# Designing a minibinder for a Vibrio HTH domain-containing protein

Our target is an HTH domain-containing protein from Vibrio.

Target sequence: MSNLFLSENRSQYLKSLFPELTDKQFNCLFYYSLGFPSEKIAKIVGCSNKTIRNQIQILKEKLSLHTSSDLRIIFLIRVITPREDHA

Starting binder: DLIEYLEKNKEEQIKELVKFLKKLIGKGGDKLIKRLYKVVGEENVEKIAKELEKNNDDEGIEKFAEIIVKEYVKKMKELLSQ

A model of the two together, with the target as the first chain:
Amino acid sequence: MSNLFLSENRSQYLKSLFPELTDKQFNCLFYYSLGFPSEKIAKIVGCSNKTIRNQIQILKEKLSLHTSSDLRIIFLIRVITPREDHA
Amino acid sequence: DLIEYLEKNKEEQIKELVKFLKKLIGKGGDKLIKRLYKVVGEENVEKIAKELEKNNDDEGIEKFAEIIVKEYVKKMKELLSQ
Repeated sequence: MSNLFLSENRSQYLKSLFPELTDKQFNCLFYYSLGFPSEKIAKIVGCSNKTIRNQIQILKEKLSLHTSSDLRIIFLIRVITPREDHA
Repeated sequence: DLIEYLEKNKEEQIKELVKFLKKLIGKGGDKLIKRLYKVVGEENVEKIAKELEKNNDDEGIEKFAEIIVKEYVKKMKELLSQ
């Protein structure tokens, strides 16, 4: 049985790495970075494929990137370079 | 589950990172570096640049990307295992 939903508990830290993104934008980036095609992301989050494609374009603009693959790289880099302050 | 997808995507992630690192040291990489400063911070860009200066041939870049992706997968597994 597959659980593809990102719960609030699992998502809090990851969302904090992207304060410039809305929750909807972050969820799109998260699944995209795991390699999900836009059609599958649309099913998971409950919207159209076109909406997801538009969100990916918005993500590229917000993060000043030219290609969609760079989005996955930026997500990766922020995950592995943690903030110093963790109390 | 999400962890299975993370593991399944690992090899593609390595390939994408190799292409990205080659863009950084190649023609036009200066523009990409400036964007990186804004998105991930100057300290992190300088760490990446130092490692690339040590081993900037194809084999070195591939090994560096593999190490980075393995660390990323490990961190994500910890975060998603709750």

Every structure here, and every verdict on binding, is computed rather than measured.

## Mutant 1

Swapping in Leu79→Ile and Gln82→Asn is predicted to leave an equally good binder, so we keep the starting design. In the binder's fourth helix, isoleucine rests against the target's Tyr13 and Leu14 just as leucine does. The binder's last residue only grazes target Arg10, whichever amide it carries.

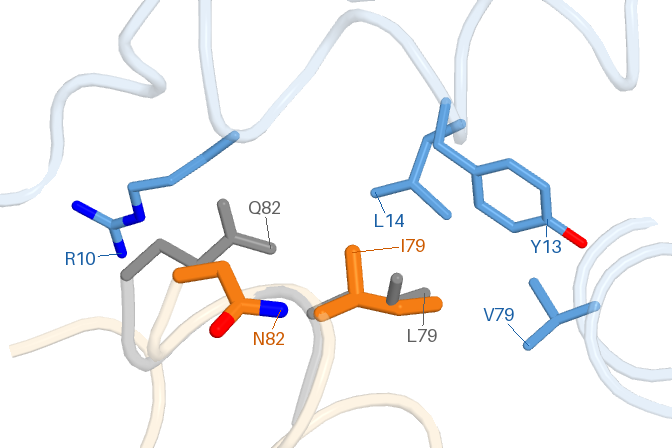
Leu79→Ile and Gln82→Asn near target Arg10, Tyr13 and Leu14, with old side chains gray, new ones orange and target residues blue. In every panel, a dashed line is a polar contact in that particular model; the text follows the consensus of the predictions, so the two can differ.

## Mutant 2

We evaluate Phe20→Tyr with Arg35→Ser, which in the model neither helps nor hurts binding. The ring at position 20, in the binder's first helix, still lies against target Asp70 and Ile73. In the second helix, serine touches target Ser64 but gives up arginine's hydrogen bonds to the Ser64 backbone and His66. Those bonds look dispensable, though new packing elsewhere may compensate. Neither replacement is kept.

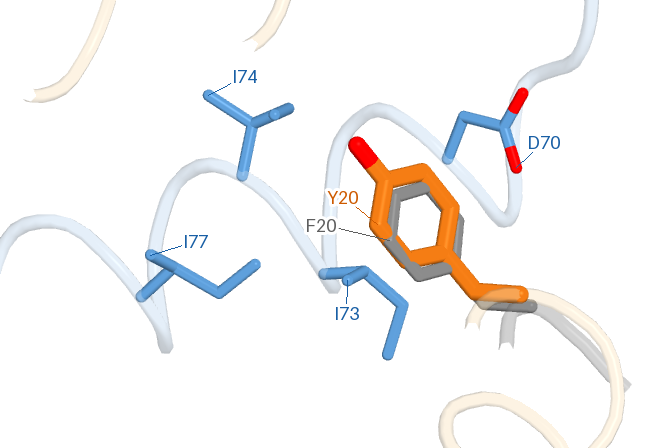
Phe20→Tyr beside target Asp70, Ile73, Ile74 and Ile77.

## Mutant 3

Carrying Lys23→Arg, Arg35→Lys, Ile68→Ala and Leu79→Ile, the binder forms a predicted interaction that matches that of the best design so far. Both basic swaps conserve charge: binder Arg23 keeps the salt bridge to target Asp70, and binder Lys35 still hydrogen-bonds to target His66. The small alanine nearly loses touch with target Ile80, but the binder's Glu71 now packs there. We keep the starting design.

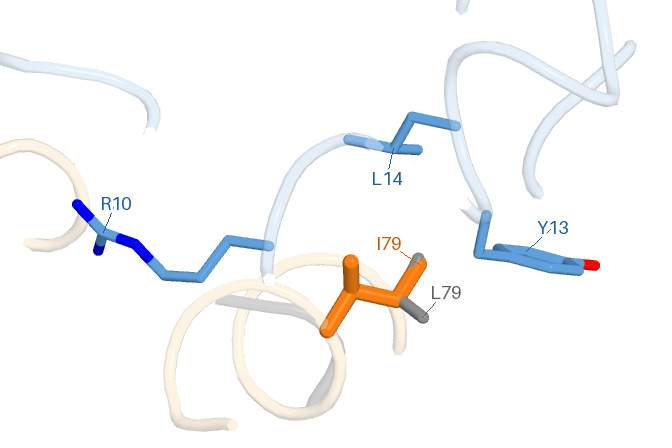
Leu79→Ile with target Arg10, Tyr13 and Leu14.

## Mutant 4

So here's the deal with Asp1→Thr, Glu16→Gln, Val39→Phe and Val40→Leu: this mutant is predicted to bind worse, and we drop it. In the binder's first helix, Glu16 forms a salt bridge with target Arg72, which neutral glutamine trades for packing on target Ile73. In the second helix, the bulkier Phe39 loses target Ile74, while Leu40 adds target Arg78. Position 1 stays peripheral. The lost charge pair or the poorer fit could be responsible, but we can't separate them.

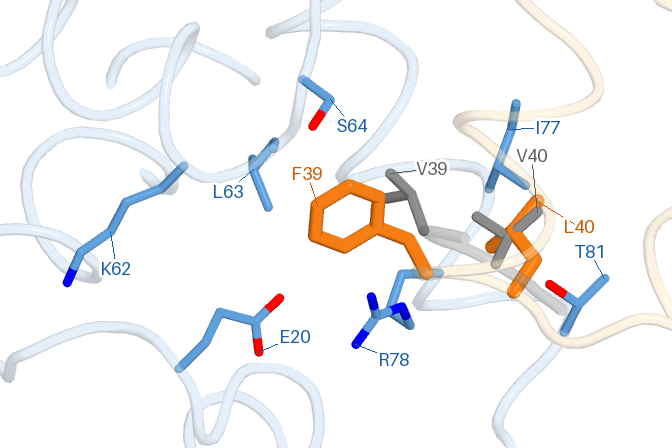
Val39→Phe and Val40→Leu near target Leu63, Ile77 and Arg78.

## Mutant 5

Applied to this binder, Tyr5→Ala, Leu36→Ile, Val40→Ile and Leu79→Val are predicted to be neutral, so none is carried forward. The binder's Tyr5 packs against target Leu4 and Phe36 and hydrogen-bonds to target Lys40. Alanine retains only Phe36, suggesting that the big ring is optional. The other swaps stay aliphatic: binder Ile36 only brushes the target, Ile40 adds contact with target Ile74, and binder Val79 holds on to target Tyr13 and Leu14.

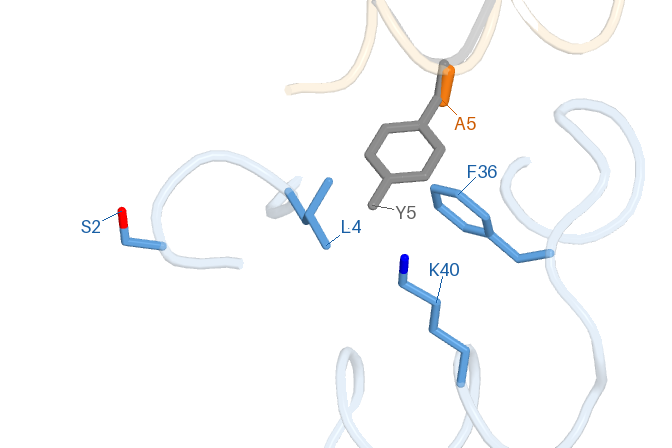
Tyr5→Ala beside target Leu4, Phe36 and Lys40.

## Mutant 6

Swapping in Val39→Ala and Gln82→Asn should, by prediction, leave binding about where it is. The binder's Val39 packs against target Leu63 and Ile74, and its backbone hydrogen-bonds to target Arg78. Alanine gives these up and meets target Ile80 instead, so this region seems able to settle in another way. Binder Asn82 again only skims target Arg10, and we stay with the starting design.

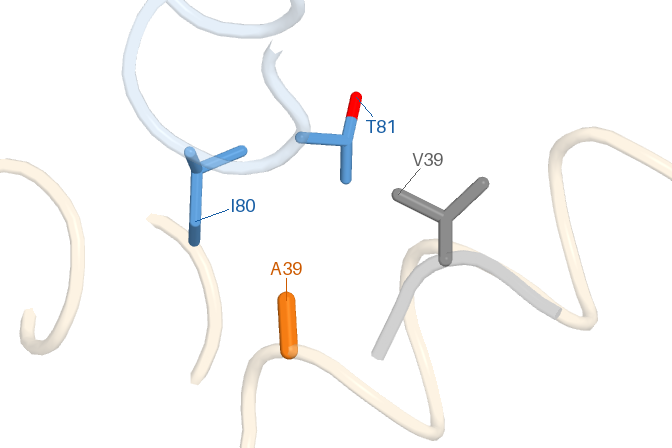
Val39→Ala near target Ile80 and Thr81, with the old binder laid onto the new pose.

## Mutant 7

Next we evaluate Tyr5→Val, Phe20→Ala, Val40→Ile and Tyr72→Ile, which badly hurt predicted binding and are discarded. The model can't place this binder reliably, so we have only the old contacts to reason from. The binder's Tyr72, in the fourth helix, covers a hydrophobic patch made of target Phe75, Leu76, Val79 and Ile80, and its Phe20 covers target Ile73. Losing these rings is a plausible cause, since mutant 5 tolerates both a small residue 5 and Ile40.

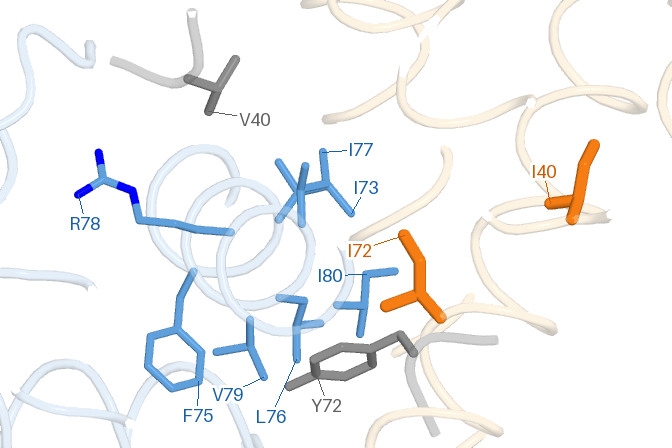
Tyr72→Ile and Val40→Ile around target Phe75, Leu76, Ile77, Val79 and Ile80.

## Mutant 8

With Leu2→Pro, Leu17→Ile, Ile48→His and Tyr72→Arg, the modelled interaction is far weaker than that of the best design so far, which stands. Again, no trustworthy arrangement emerges. Arginine would bring a charge to the greasy patch under the binder's Tyr72, and proline would remove the leucine that fits against target Leu4, Phe30 and Tyr31. The other replacements alter packing on target Ile73 and a glancing contact with target Ile77. Any of them could contribute.

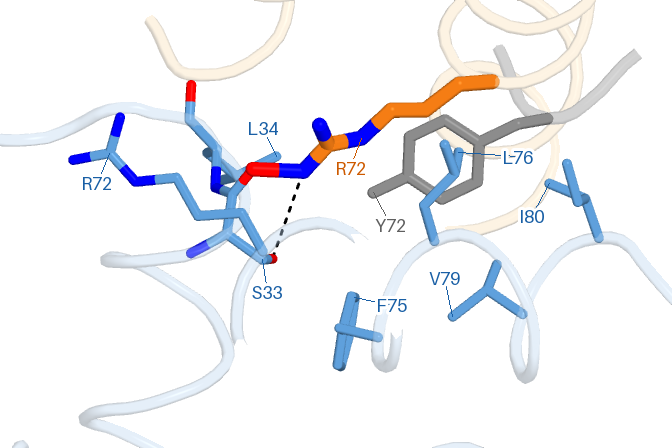
Tyr72→Arg beside target Phe75, Leu76, Val79 and Ile80.

## Mutant 9

Here's how Tyr5→Thr with Lys23→Arg fares: it is predicted to bind about the same, and we don't adopt it. Threonine keeps target Phe36 while releasing Leu4 and Lys40, and the binder's Leu2 picks up target Leu34 and Phe36. Binder Arg23 preserves the bridge to target Asp70. At the far end, the binder's Leu80 loses its backbone hydrogen bond to target Arg10, so gains and losses may cancel.

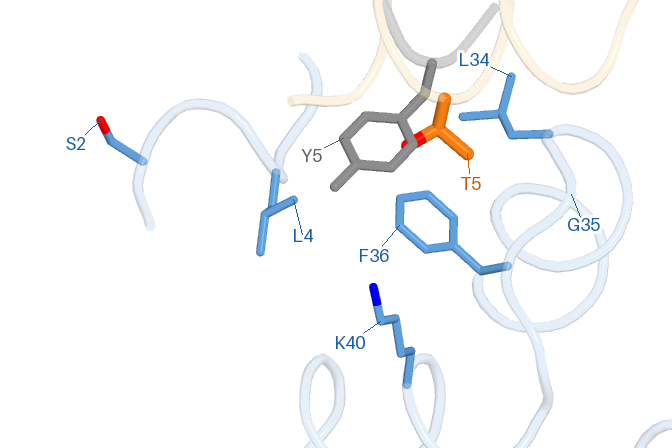
Tyr5→Thr near target Leu4, Leu34, Phe36 and Lys40.

## Mutant 10

Taken together, Lys23→Arg, Val39→Ala, Phe64→Leu and Glu71→Val are predicted to be neutral for binding. The salt bridge to target Asp70 survives, and binder Ala39 again moves to target Ile80. In the binder's fourth helix, position 64 has no lasting target contact and position 71 only brushes Ile80, which may be why they matter little here. We set this mutant aside.

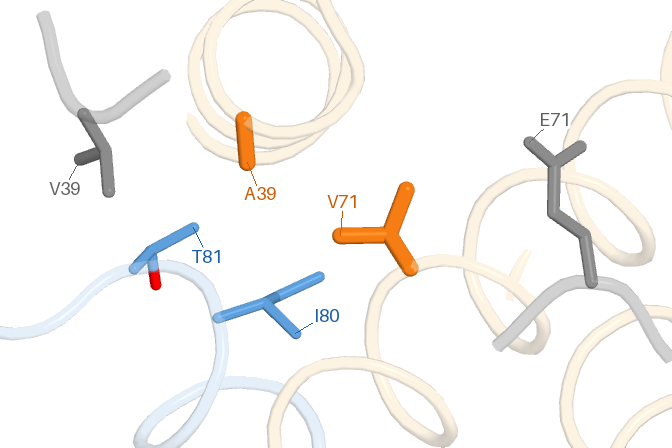
Val39→Ala and Glu71→Val near target Ile80 and Thr81, with the old binder laid onto the new pose.

## Mutant 11

Swapping in Tyr5→Glu, Glu16→Leu, Tyr72→Phe and Met76→Lys is expected to leave a much weaker binder, and we reject it. The model finds no dependable placement. Leucine cannot pair with target Arg72, and lysine puts a charge where the binder's Met76 lies against the hydrophobic target residues Phe75 and Val79. Glutamate likewise brings a charge near target Phe36. Binder Phe72 keeps its ring, but in this company we can't tell whether the missing hydroxyl matters.

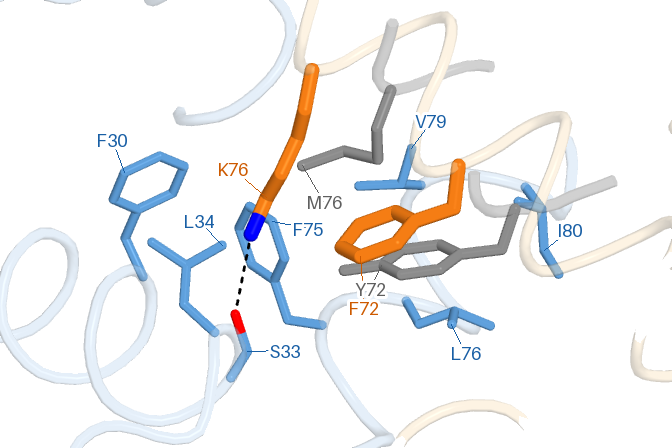
Tyr72→Phe and Met76→Lys beside target Phe30, Phe75, Leu76 and Val79.

## Mutant 12

We evaluate Leu2→Ala with Phe20→Ile, which sharply hurts computed binding, so the starting design stays. Alanine is too short to reach target Leu4, Phe30 and Tyr31, and only skims Leu34 and Phe36. Binder Ile20 keeps target Ile73 but loses Asp70. The binder's Lys23 salt bridge and Leu80 backbone hydrogen bond also disappear. Both replacements shrink hydrophobic contacts along the first helix, which probably loosens it, though we can't divide the blame.

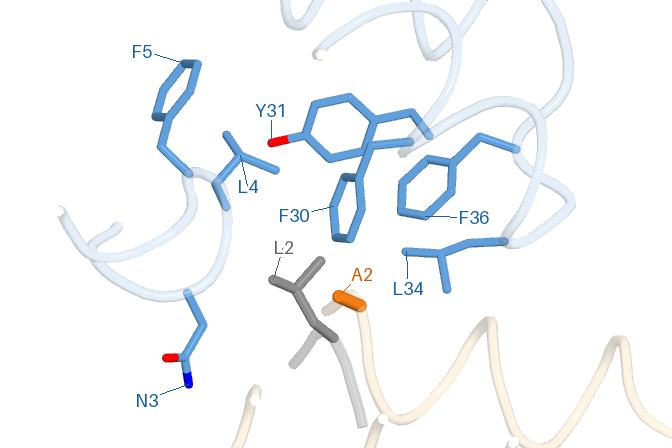
Leu2→Ala among target Leu4, Phe30, Tyr31, Leu34 and Phe36.

## Mutant 13

Carrying Tyr5→Gln, Gln13→Leu, Glu66→Lys and Leu79→Ile, the binder is predicted to match the best design so far, which we retain. Binder Gln5 packs against target Leu34 and Phe36 and hydrogen-bonds to the Leu34 backbone. Further along the first helix, leucine takes over glutamine's contact with target Leu76, a natural hydrophobic pairing that brings no evident gain here. The charge reversal at binder position 66 makes no steady contact, and Ile79 packs as before.

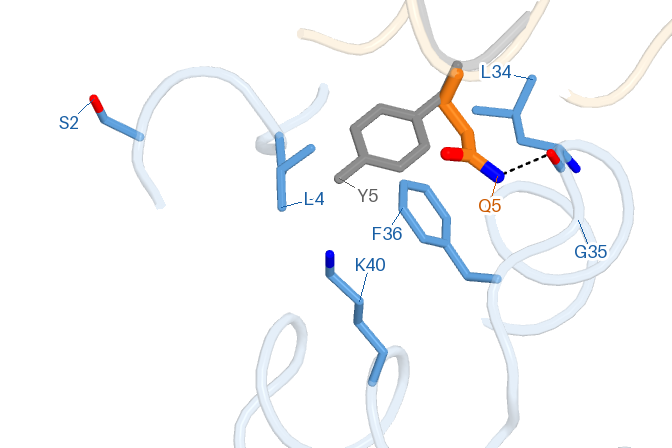
Tyr5→Gln near target Leu34, Gly35 and Phe36.

## Mutant 14

So here's the deal with Gln13→Thr, Lys23→Arg, Val39→Ala and Leu79→Ile: predicted binding is about the same, and nothing carries forward. The shorter threonine hardly reaches target Leu76, while the binder's Glu16 gains packing on target Ile73. The other replacements repeat their earlier contacts. Apparently, close packing at binder position 13 is not essential.

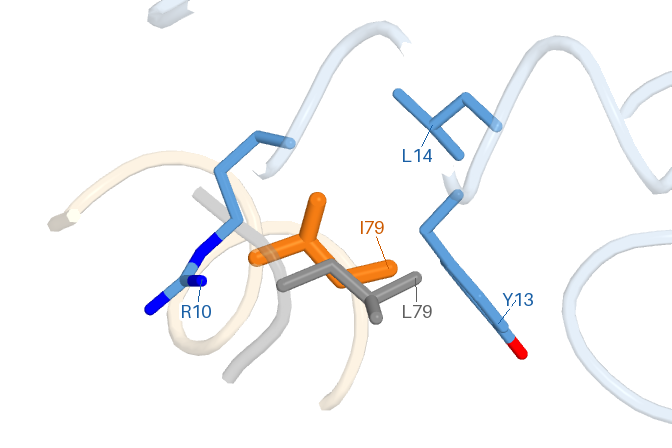
Leu79→Ile next to target Arg10, Tyr13 and Leu14.

## Mutant 15

Applied to this binder, Asp1→Ser, Tyr5→Thr, Glu12→Arg and Gln13→Leu are predicted to be beneficial, and this becomes the best design so far. Binder Ser1 stays at the fringe, and binder Leu13 rests on target Leu76. Thr5 lies against target Gly35 and Phe36, while the binder's Leu2 extends to target Leu34 and Phe36.

But we have seen Thr5 and Leu13 separately in neutral mutants, and the new Arg12 sits near target Arg72, where like charges should repel. The combination may matter, as may removing two acidic side chains, but the contacts don't explain the gain.

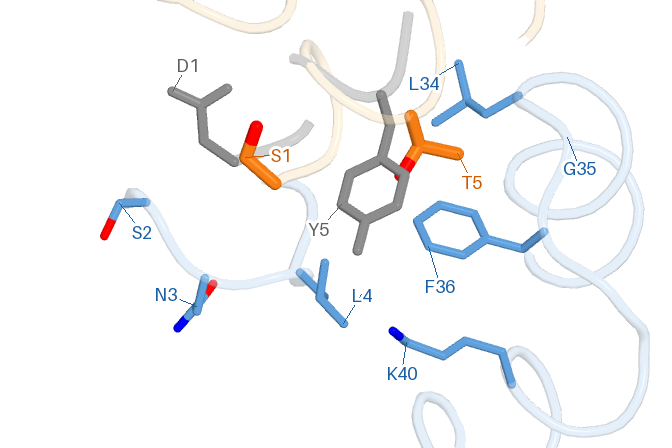
Tyr5→Thr and Asp1→Ser near target Ser2, Leu4, Gly35 and Phe36.

## Mutant 16

Swapping Lys23→Arg and Gln82→Asn into our new design is predicted to leave an equally good binder, so we keep mutant 15. Once more, either basic residue pairs with target Asp70. The binder's tail gives up packing on target Met1 and only brushes Ser7 and Arg10, at no apparent cost.

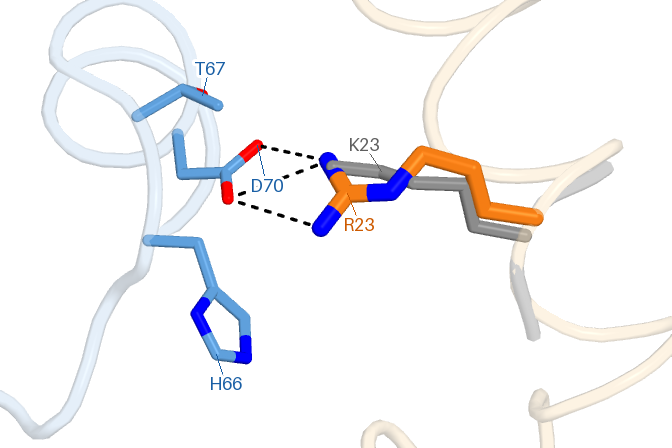
Lys23→Arg with target His66, Thr67 and Asp70.

## Mutant 17

We evaluate Leu2→Trp, Leu13→Met, Tyr72→Ile and Leu79→Tyr, which greatly hurt modelled binding; mutant 15 stands. Of the binder Leu2 partners, target Leu4, Phe30, Tyr31, Leu34 and Phe36, tryptophan keeps only Phe36, so it probably doesn't fit. Binder Ile72 retains target Leu76 and Ile80 but loses Phe75 and Val79. Methionine adds target Leu34, and binder Tyr79 packs as leucine does, though without the backbone hydrogen bond to target Arg10. The thinner packing at positions 2 and 72 is the likeliest cause.

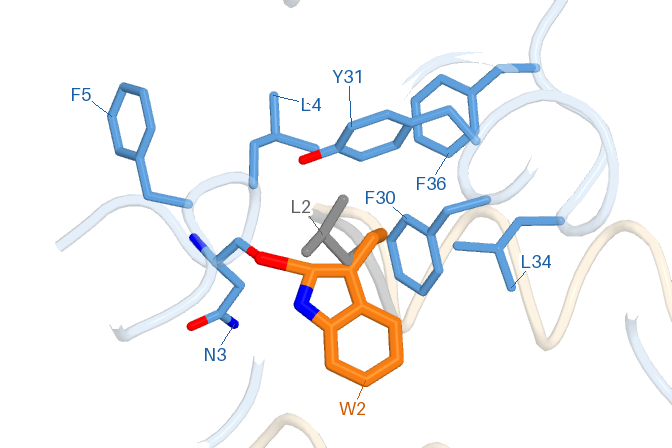
Leu2→Trp among target Leu4, Phe30, Tyr31, Leu34 and Phe36.

## Mutant 18

Carrying Glu43→His and Val69→Tyr, the binder forms a predicted interaction stronger than that of the best design so far, and we keep both. In the binder's third helix, histidine only grazes target Asp85, though removing a negative charge near that acid could help. Binder Tyr69 makes no steady target contact, whereas valine brushes target Leu76. Elsewhere, the binder's Val39 and Val40 gain packing on target Arg78, its Glu16 gains Ile73, and Val39 leaves Leu63. The benefit may be indirect, and neither replacement can take the credit alone.

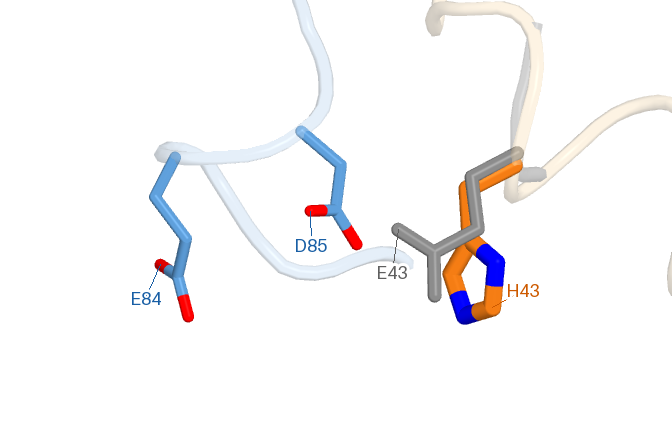
Glu43→His near target Glu84 and Asp85.

## The final design

Mutant 18 is the best overall, with a confidently modelled interface and better predicted binding than the start. It carries Asp1→Ser, Tyr5→Thr, Glu12→Arg, Gln13→Leu, Glu43→His and Val69→Tyr.

Final sequence: SLIETLEKNKERLIKELVKFLKKLIGKGGDKLIKRLYKVVGEHNVEKIAKELEKNNDDEGIEKFAEIIYKEYVKKMKELLSQ

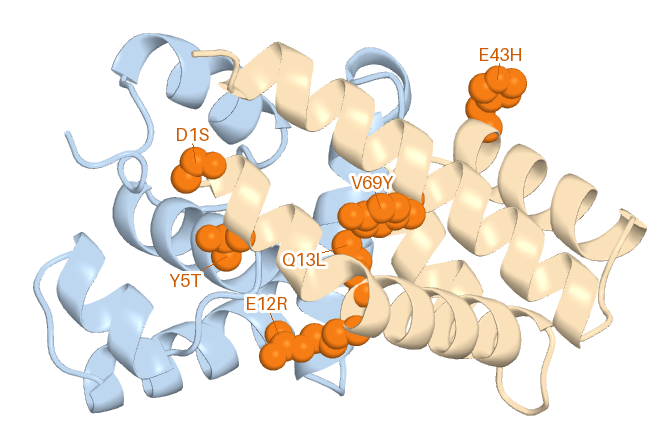
The final complex, with the target pale blue, the binder pale orange and side chains that differ from the start as orange spheres.

So what does this target want? The predictions favor hydrophobic coverage, read with caution because replacements always come in groups. On the binder, keep leucine at position 2 for the target's Leu4, Phe30 and Tyr31, an aromatic ring at 20 over target Ile73, and tyrosine at 72, beside Met76, for the patch around target Phe75 and Val79. They also favor glutamate at binder position 16 facing target Arg72, lysine or arginine at 23 facing target Asp70, and modest aliphatic side chains at 39, 40 and 79.

Binder positions 5, 13, 35 and 82 look more forgiving, and the predicted gains come with changes that leave the main anchors intact. Avoid shrinking or greatly enlarging Leu2, stripping the rings from 20 or 72, neutralizing Glu16, or putting a charge at 72 or 76.